A tryptophan on a helix anchors this site on 7,8-dihydroneopterin aldolase from Permianibacter, surrounded by aromatic, aliphatic and charged side chains. A 92-residue minibinder meets it with two helices. All structures and outcomes here are computed predictions, and none has been measured.

Target sequence: MDTIYLRDIELQATIGAYQWEQRIEQKLILNLSLAVDCQAAGSSDDLNDALDYGAVLATVQALIKDKRVALIEKLATLIADEILCHYPVVQTVMVDLAKVFIFPNVPRVGVVLTRGRNA

Starting binder: GINLEGYSAEEREEIEEMDFEELVARIVKTKKEIKNLKEDYKEPLKEIKDLIKKGKASSASSRSLREKKENLAEVLRHLGVKREEMAELRRQ

Computed backbone of the complex, before any changes:
Amino acid sequence: MDTIYLRDIELQATIGAYQWEQRIEQKLILNLSLAVDCQAAGSSDDLNDALDYGAVLATVQALIKDKRVALIEKLATLIADEILCHYPVVQTVMVDLAKVFIFPNVPRVGVVLTRGRNA
Amino acid sequence: GINLEGYSAEEREEIEEMDFEELVARIVKTKKEIKNLKEDYKEPLKEIKDLIKKGKASSASSRSLREKKENLAEVLRHLGVKREEMAELRRQ
């Protein structure tokens, strides 16, 4: 099983349990690793055999725009579930989602989780 | 840079006009977020001042004070971030 990745995605999202957090957007850093079989695309050089990672990015961006959650773990779970729901060729997804600006000497605080189709 | 190859002059102008409207919308939104943060730091700051003035030294008060200080610090950091974003938007 091969991996397609999207790294250092910058997102603006409403997230957090405090009232002030629900009244602004915060910068999040997202990294995705998608387990897919690239054999067909690698053999054919046919765009129709490849995962459309531009569409994956747009799917995540639409989800982020629509959601207001308290926990970074919940948002990461929603991202993983959305990708698995819309892209049947993706067998597992690793989501690395981080908040910035939480502590002055800790640049990122985040969660890494992995979801599969029968997990 | 937006790639306008293959577009007419009228289509290119409409695309650039949409970018300007997006820029304006982001300035308005960021200005509102700055206003919200300026409003929202006042209550945590007052709570911290009240706890300090009362001189409560219990362990429960100490944890509550640490949490309120951390919350206030985070509000102020985001205020700084939004002010820097506004400055960058105005340079565009």
């Amino acid at each position: 099983m091969d991996t397609i990745y999207l790294r250092d995605i910058e997102l603006q999202a409403t997230i957090g349990a405090y009232q002030w957090e629900q009244r602004i957007e915060q910068k999040l850093i997202l990294n995705l690793s998608l387990a897919v079989d690239c054999q067909a695309a690698g053999s054919s050089d046919d765009l129709n055999d490849a995962l459309d990672y531009g569409a994956v990015l747009a799917t995540v961006q639409a989800l982020i725009k629509d959601k207001r959650v308290a926990l970074i773990e919940k948002l990461a779970t929603l991202i993983a579930d959305e990708i698995l729901c819309h892209y049947p060729v993706v067998q597992t997804v690793m989501v690395d989602l981080a908040k910035v600006f939480i502590f002055p000497n800790v640049p990122r605080v985040g969660v890494v989780l992995t979801r599969g189709r029968n997990a | 840079g937006i790639n306008l190859e293959g577009y007419s002059a009228e289509e290119r102008e409409e695309i650039e006009e949409m970018d300007f409207e997006e820029l304006v919308a982001r300035i308005v939104k960021t200005k509102k977020e700055i206003k919200n943060l300026k409003e929202d730091y006042k209550e945590p700051l007052k709570e911290i001042k009240d706890l300090i003035k009362k001189g409560k030294a219990s362990s429960a008060s100490s944890r509550s004070l640490r949490e309120k200080k951390e919350n206030l610090a985070e509000v102020l950091r985001h205020l700084g971030v939004k002010r820097e974003e506004m400055a960058e938007l105005r340079r565009q």

Every mutation is in the binder, and each trial is built on and compared with the running best.

## Trial 1

On helix 1, Lys29 and Glu33 contact target Glu25, Asn36 hydrogen-bonds to target Arg23, and Asp40 forms a salt bridge with that arginine. What does Lys29Gln + Glu33Ile + Asn36Val + Asp40Glu do?

Prediction: It ranks far worse and is dropped. No reliable binding arrangement emerges. Lost side-chain hydrogen bonds may contribute, but no single mutation can be blamed.

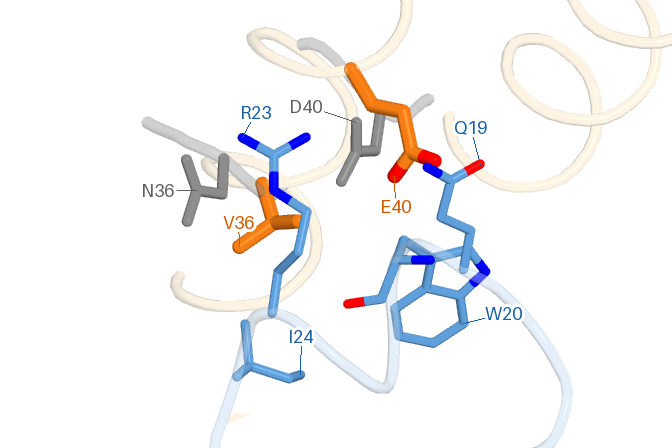
Asp40Glu and Asn36Val near target Gln19, Trp20, Arg23 and Ile24, with old side chains gray, new ones orange and target residues blue. These views use one predicted model apiece and draw its polar contacts as dashes; a bond that most other predictions lack is treated as absent in the text.

## Trial 2

Pro44, in helix 1, has no steady target contact. How does Pro44Tyr fare?

Prediction: It is predicted to stabilize the complex and is carried forward. Tyr44 rests against target Trp20. Aromatic packing, and perhaps a more regular helix, seem to outweigh some lost packing by binder Leu37, Asp40 and Val81.

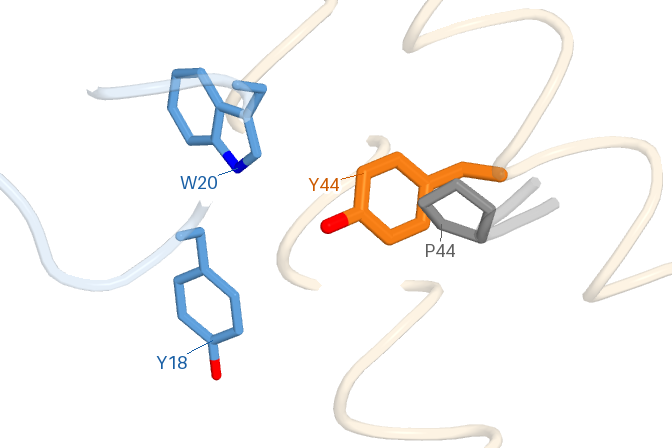
Pro44Tyr with target Tyr18 and Trp20.

## Trial 3

Lys29 and Lys82 engage target Glu25, while Asn36 and Glu39 hold target Arg23. What follows from Lys29Gln + Asn36Asp + Glu39Pro + Lys82Trp?

Prediction: The set is predicted to destabilize the complex greatly and is discarded. The binder cannot be placed with confidence, possibly because polar contacts are removed while proline disturbs helix 1.

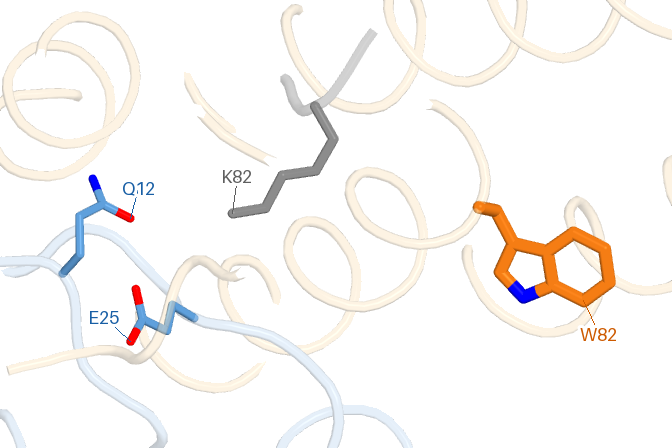
Lys82Trp, overlaid on the earlier design's pose, with target Gln12 and Glu25.

## Trial 4

Tyr44 touches target Trp20. Arg77, on helix 2, hydrogen-bonds to the target backbone at Phe101 and Ile102 and lies against Phe103. What about Tyr44Thr + Arg77Leu?

Prediction: The pair ranks far worse and is rejected. Its docking is uncertain, but threonine lacks the ring and leucine the hydrogen-bonding side chain, so either loss could matter.

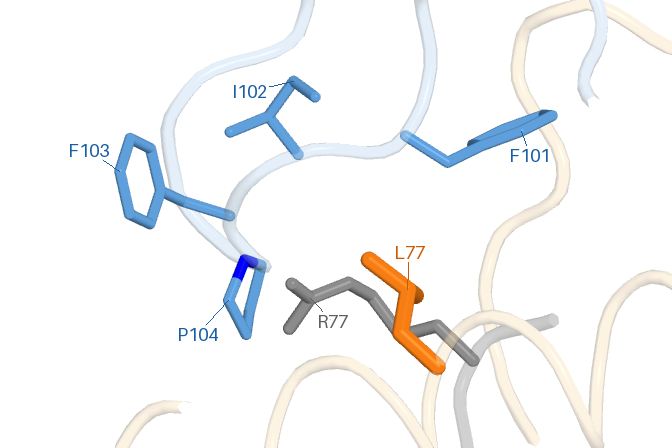
Arg77Leu beside target Phe101, Ile102, Phe103 and Pro104.

## Trial 5

Glu33 contacts target Ile24 and Glu25, Glu39 pairs with target Arg23, and Tyr44 and Val75 touch target Trp20. How does Glu33Arg + Glu39Pro + Tyr44Phe + Val75Pro rank?

Prediction: Far worse, so the running best stands. No dependable model of the complex results. A new proline in each helix is a plausible cause, since proline interrupts backbone hydrogen bonding.

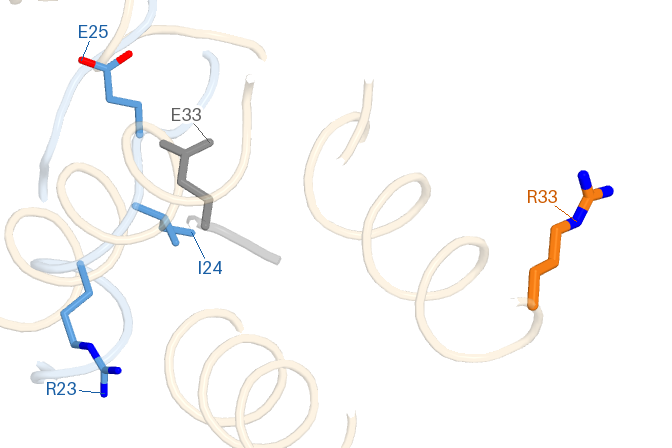
Glu33Arg, overlaid on the earlier design's pose, with target Arg23, Ile24 and Glu25.

## Trial 6

Glu33 touches target Ile24 and bonds to the backbone of Glu25, close to its negative charge. His78, on helix 2, meets target Trp20, Ile24 and Gln26. What does Glu33Asp + His78Met do?

Prediction: It ranks better and becomes the running best. Both positions keep their partners, and the shorter Asp33 avoids the close like charge. Binder Leu37 regains Trp20, though Lys29 loses its salt bridge. Less repulsion or methionine's flexible, nonpolar packing may explain the gain.

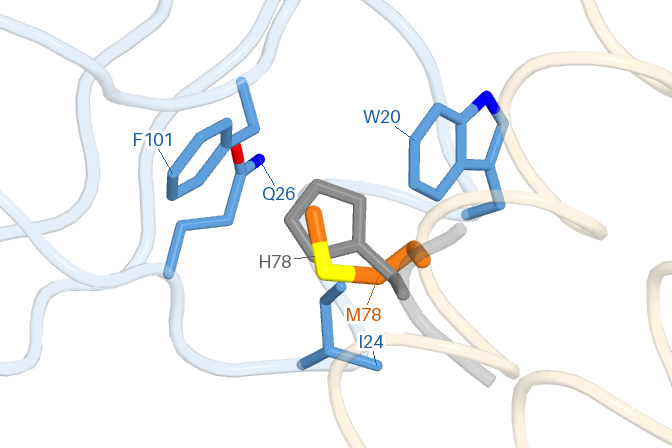
His78Met among target Trp20, Ile24, Gln26 and Phe101.

## Trial 7

Met18 and Glu43 lack steady target contacts, Lys29 leans on target Glu25, and Glu74 on target Trp20. What comes of Met18Glu + Lys29Gln + Glu43Lys + Glu74Met?

Prediction: Together they are predicted to stabilize the complex, and all are kept. Glu18 stays off the target, Gln29 still touches Glu25, Lys43 hydrogen-bonds to target Gln19, and Met74 spans target Tyr18 and Trp20. Methionine probably suits those rings better than a carboxylate, though its share is not isolated.

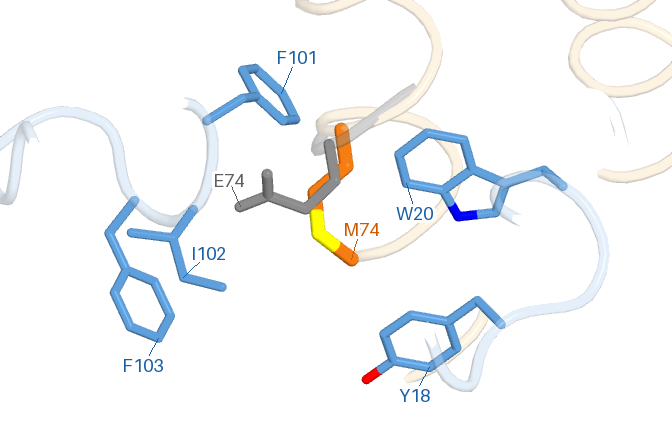
Glu74Met with target Tyr18, Trp20 and Phe101 to Phe103.

## Trial 8

Arg91 sits at the end of helix 2, off the interface. Does Arg91Ala matter?

Prediction: The ranking is about the same, and the mutation is not kept. Alanine makes no steady target contact either.

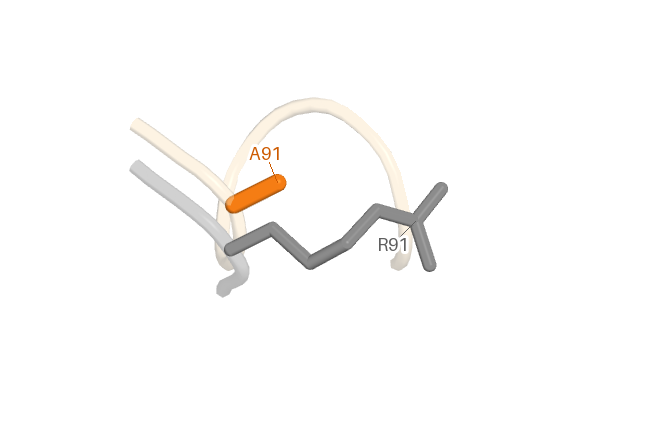
Arg91Ala, with no target residue close enough to draw.

## Trial 9

Neither Glu16 nor Tyr41, both in helix 1, steadily touches the target. How does Glu16Leu + Tyr41Lys fare?

Prediction: It ranks about level with the running best, which stays. The replacements also remain out of contact.

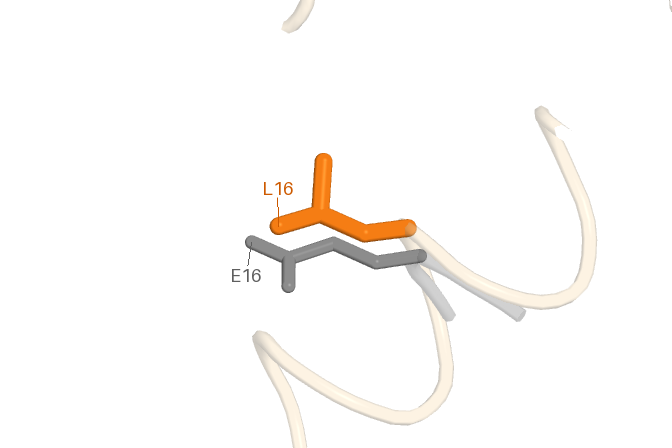
Glu16Leu, with no target residue nearby.

## Trial 10

Ala9 and Asp50 in helix 1 have no regular target partners. What does Ala9Pro + Asp50Glu do?

Prediction: Little changes, and the pair is left behind. Neither gains a partner, and proline may be tolerated because it lies near the helix's start, away from the site.

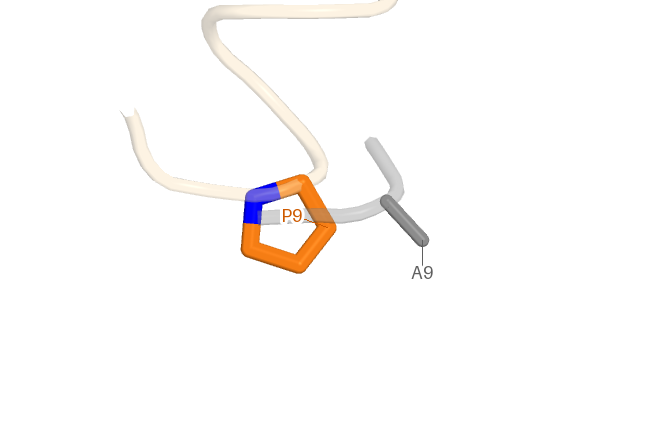
Ala9Pro, with no target residue in range.

## Trial 11

Glu70, in helix 2, makes no lasting target contact. What happens with Glu70Tyr?

Prediction: It ranks about the same and is not adopted. Binder Tyr70 and Glu67 now touch target Tyr18 while Met74 loses it, suggesting an even exchange of packing.

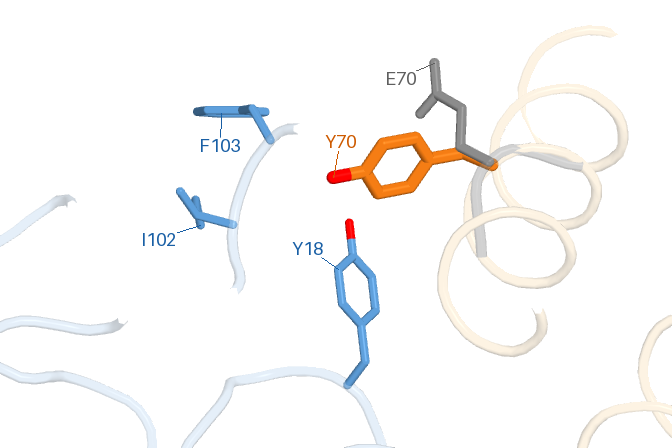
Glu70Tyr near target Tyr18, Ile102 and Phe103.

## Trial 12

Arg12 and Glu14 lie early in helix 1, clear of the target. What about Arg12Gln + Glu14Arg?

Prediction: Predicted stability is essentially unchanged, so the running best stays. Neither new side chain reaches the target.

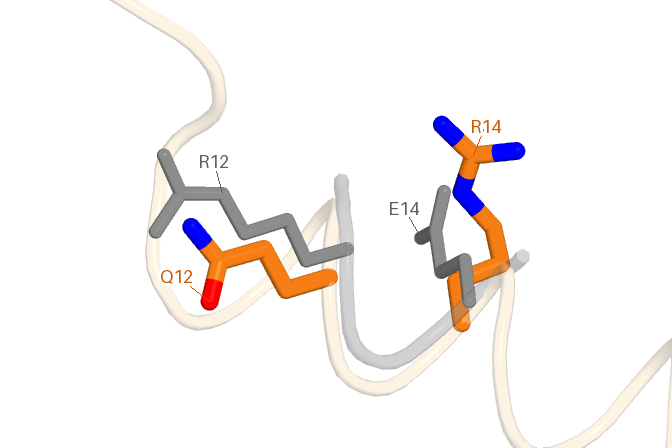
Arg12Gln and Glu14Arg, with no target residue close by.

## Trial 13

Tyr41 and Lys46 in helix 1 have no steady hold on the target. How does Tyr41Lys + Lys46Arg rank?

Prediction: About the same, and neither is kept. They gain no contact, and binder Lys43 loses its bond to target Gln19, which suggests that bond contributes little.

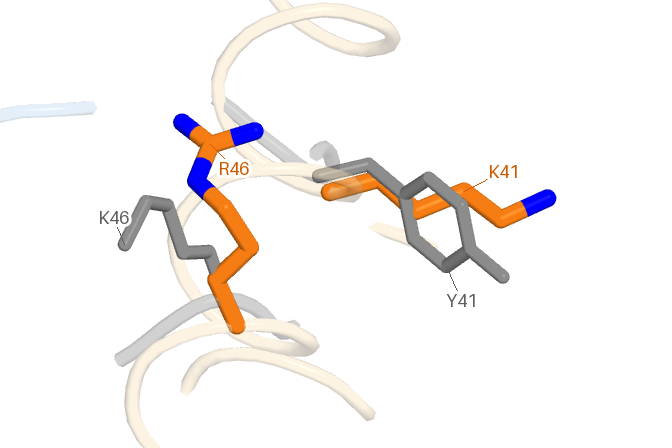
Tyr41Lys and Lys46Arg, with no target residue near enough to show.

## Trial 14

Asn36 hydrogen-bonds to the backbone and side chain of target Arg23. Asn71, on helix 2, touches target Tyr18 and hydrogen-bonds to Trp20. What does Asn36Asp + Asn71Gln do?

Prediction: It is predicted to destabilize the complex and is dropped. Gln71 bonds to both aromatic residues, but Asp36 only grazes target Arg23 and Ile24. Aspartate's side chain cannot donate a hydrogen bond to the backbone, which may outweigh its attraction to arginine.

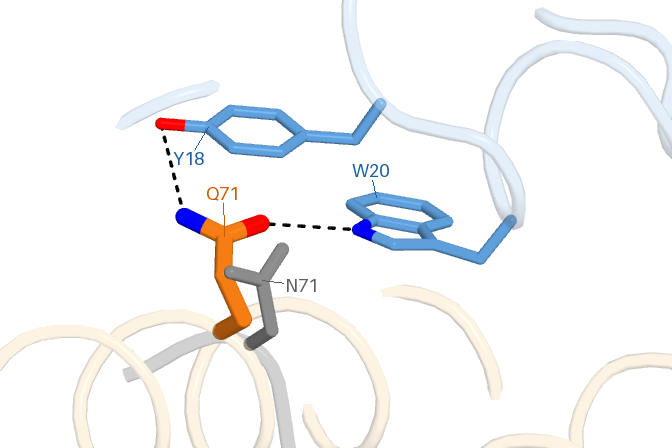
Asn71Gln with target Tyr18 and Trp20.

## Trial 15

Asn71 contacts target Tyr18 and Trp20, and Lys82 bonds to the backbone of target Glu25. What follows from Asn71Tyr + Lys82Arg?

Prediction: This variant ranks far worse and is rejected. Arg82 preserves the backbone bond, but Tyr71 touches only Tyr18, and binder Met78 loses target Gln26 and Phe101. A bulky ring replacing the amide that bonded to Trp20 is the likelier cause, though neither mutation is isolated.

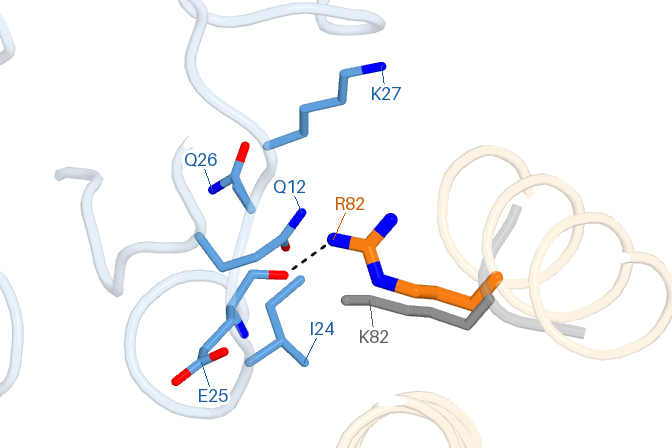
Lys82Arg near target Gln12 and Ile24 to Lys27.

## Trial 16

Asn71 lies against target Tyr18 and Trp20, hydrogen-bonding to the latter. How does Asn71Gln fare alone?

Prediction: It ranks about level and is not carried forward. The longer amide keeps the Tyr18 packing and the Trp20 bond. This points to Asn36Asp as the probable liability in trial 14.

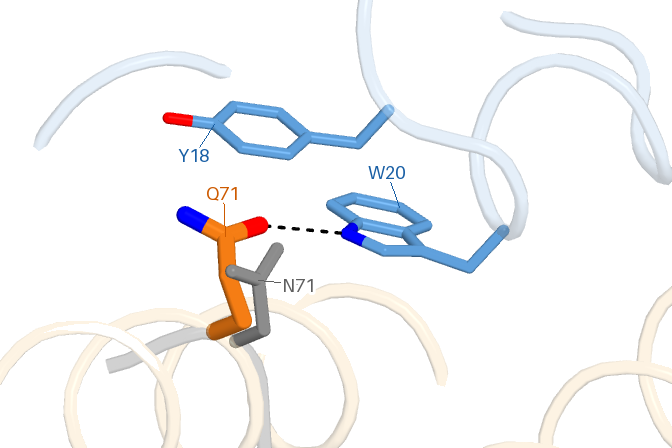
Asn71Gln beside target Tyr18 and Trp20.

## Trial 17

Asn36, Glu39 and Asp40 surround target Arg23, and Val75 touches target Trp20. What comes of Asn36Leu + Glu39Asp + Asp40Pro + Val75Met?

Prediction: The set is predicted to destabilize the complex severely and is discarded. Leu36 still touches Arg23, Pro40 brushes it and Asp39 loses contact. Met75 retains Trp20, but binder Tyr44 loses it. Stripping these hydrogen bonds and salt bridges from the arginine probably matters, as may proline's strain on the helix.

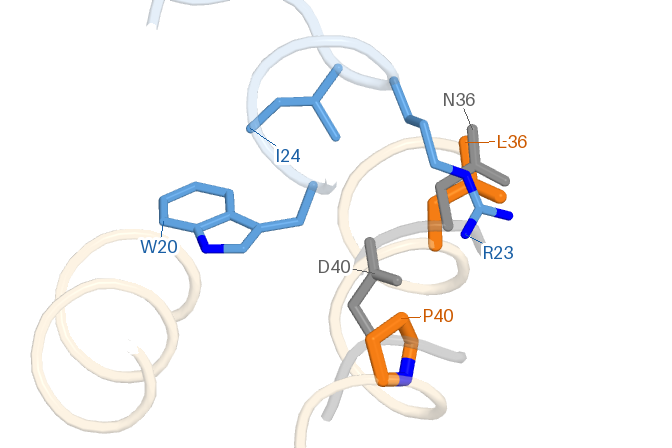
Asn36Leu and Asp40Pro with target Trp20, Arg23 and Ile24.

## Trial 18

Lys82, on helix 2, hydrogen-bonds to the backbone of target Glu25. What does Lys82Met do?

Prediction: It ranks worse and is not kept. Met82 settles against target Ile24, but that nonpolar contact apparently cannot replace the hydrogen bond.

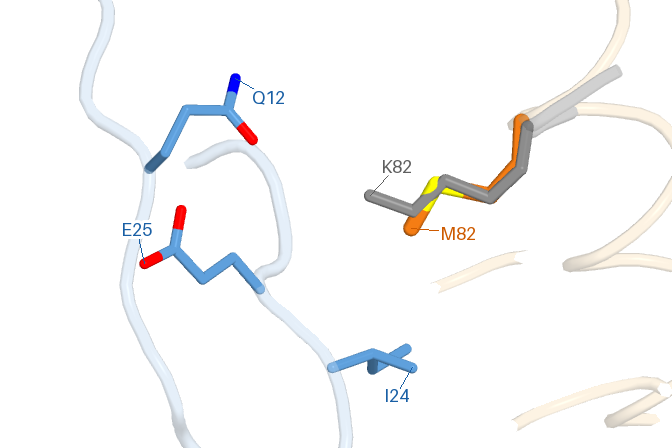
Lys82Met with target Gln12, Ile24 and Glu25.

## What this target wants

The overall best is the design from trial 7, which ranks far better than the start. It carries Met18Glu + Lys29Gln + Glu33Asp + Glu43Lys + Pro44Tyr + Glu74Met + His78Met.

Final binder: GINLEGYSAEEREEIEEEDFEELVARIVQTKKDIKNLKEDYKKYLKEIKDLIKKGKASSASSRSLREKKENLAMVLRMLGVKREEMAELRRQ

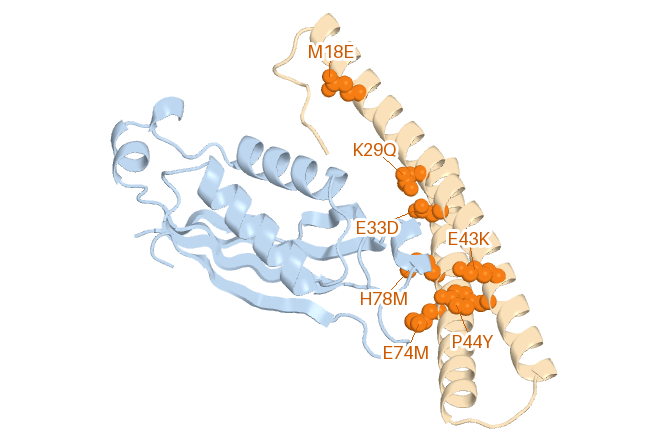
The final complex, with the target pale blue, the binder pale orange and side chains that differ from the start as orange spheres.

The predictions favor a largely nonpolar enclosure for target Trp20, built from binder Leu37, Tyr44, Met74, Val75 and Met78, with a hydrogen-bonding amide, asparagine or glutamine, at position 71. Only Tyr44 shows its benefit in isolation, since both methionines arrive with other mutations.

Around that core, they favor specific polar partners. Target Arg23 takes an amide at binder position 36 and acids at 39 and 40. The backbone of target Glu25 takes hydrogen bonds from binder Asp33 and Lys82, while binder Arg77 lies against the target loop at Phe101 and Pro104.

The predictions disfavor methionine at 82 and probably aspartate at 36. Combinations that put proline in the contacting stretches of helix, pair Tyr71 with Arg82, or remove both Tyr44 and Arg77 rank far worse. Mutations confined to positions outside the interface make little predicted difference.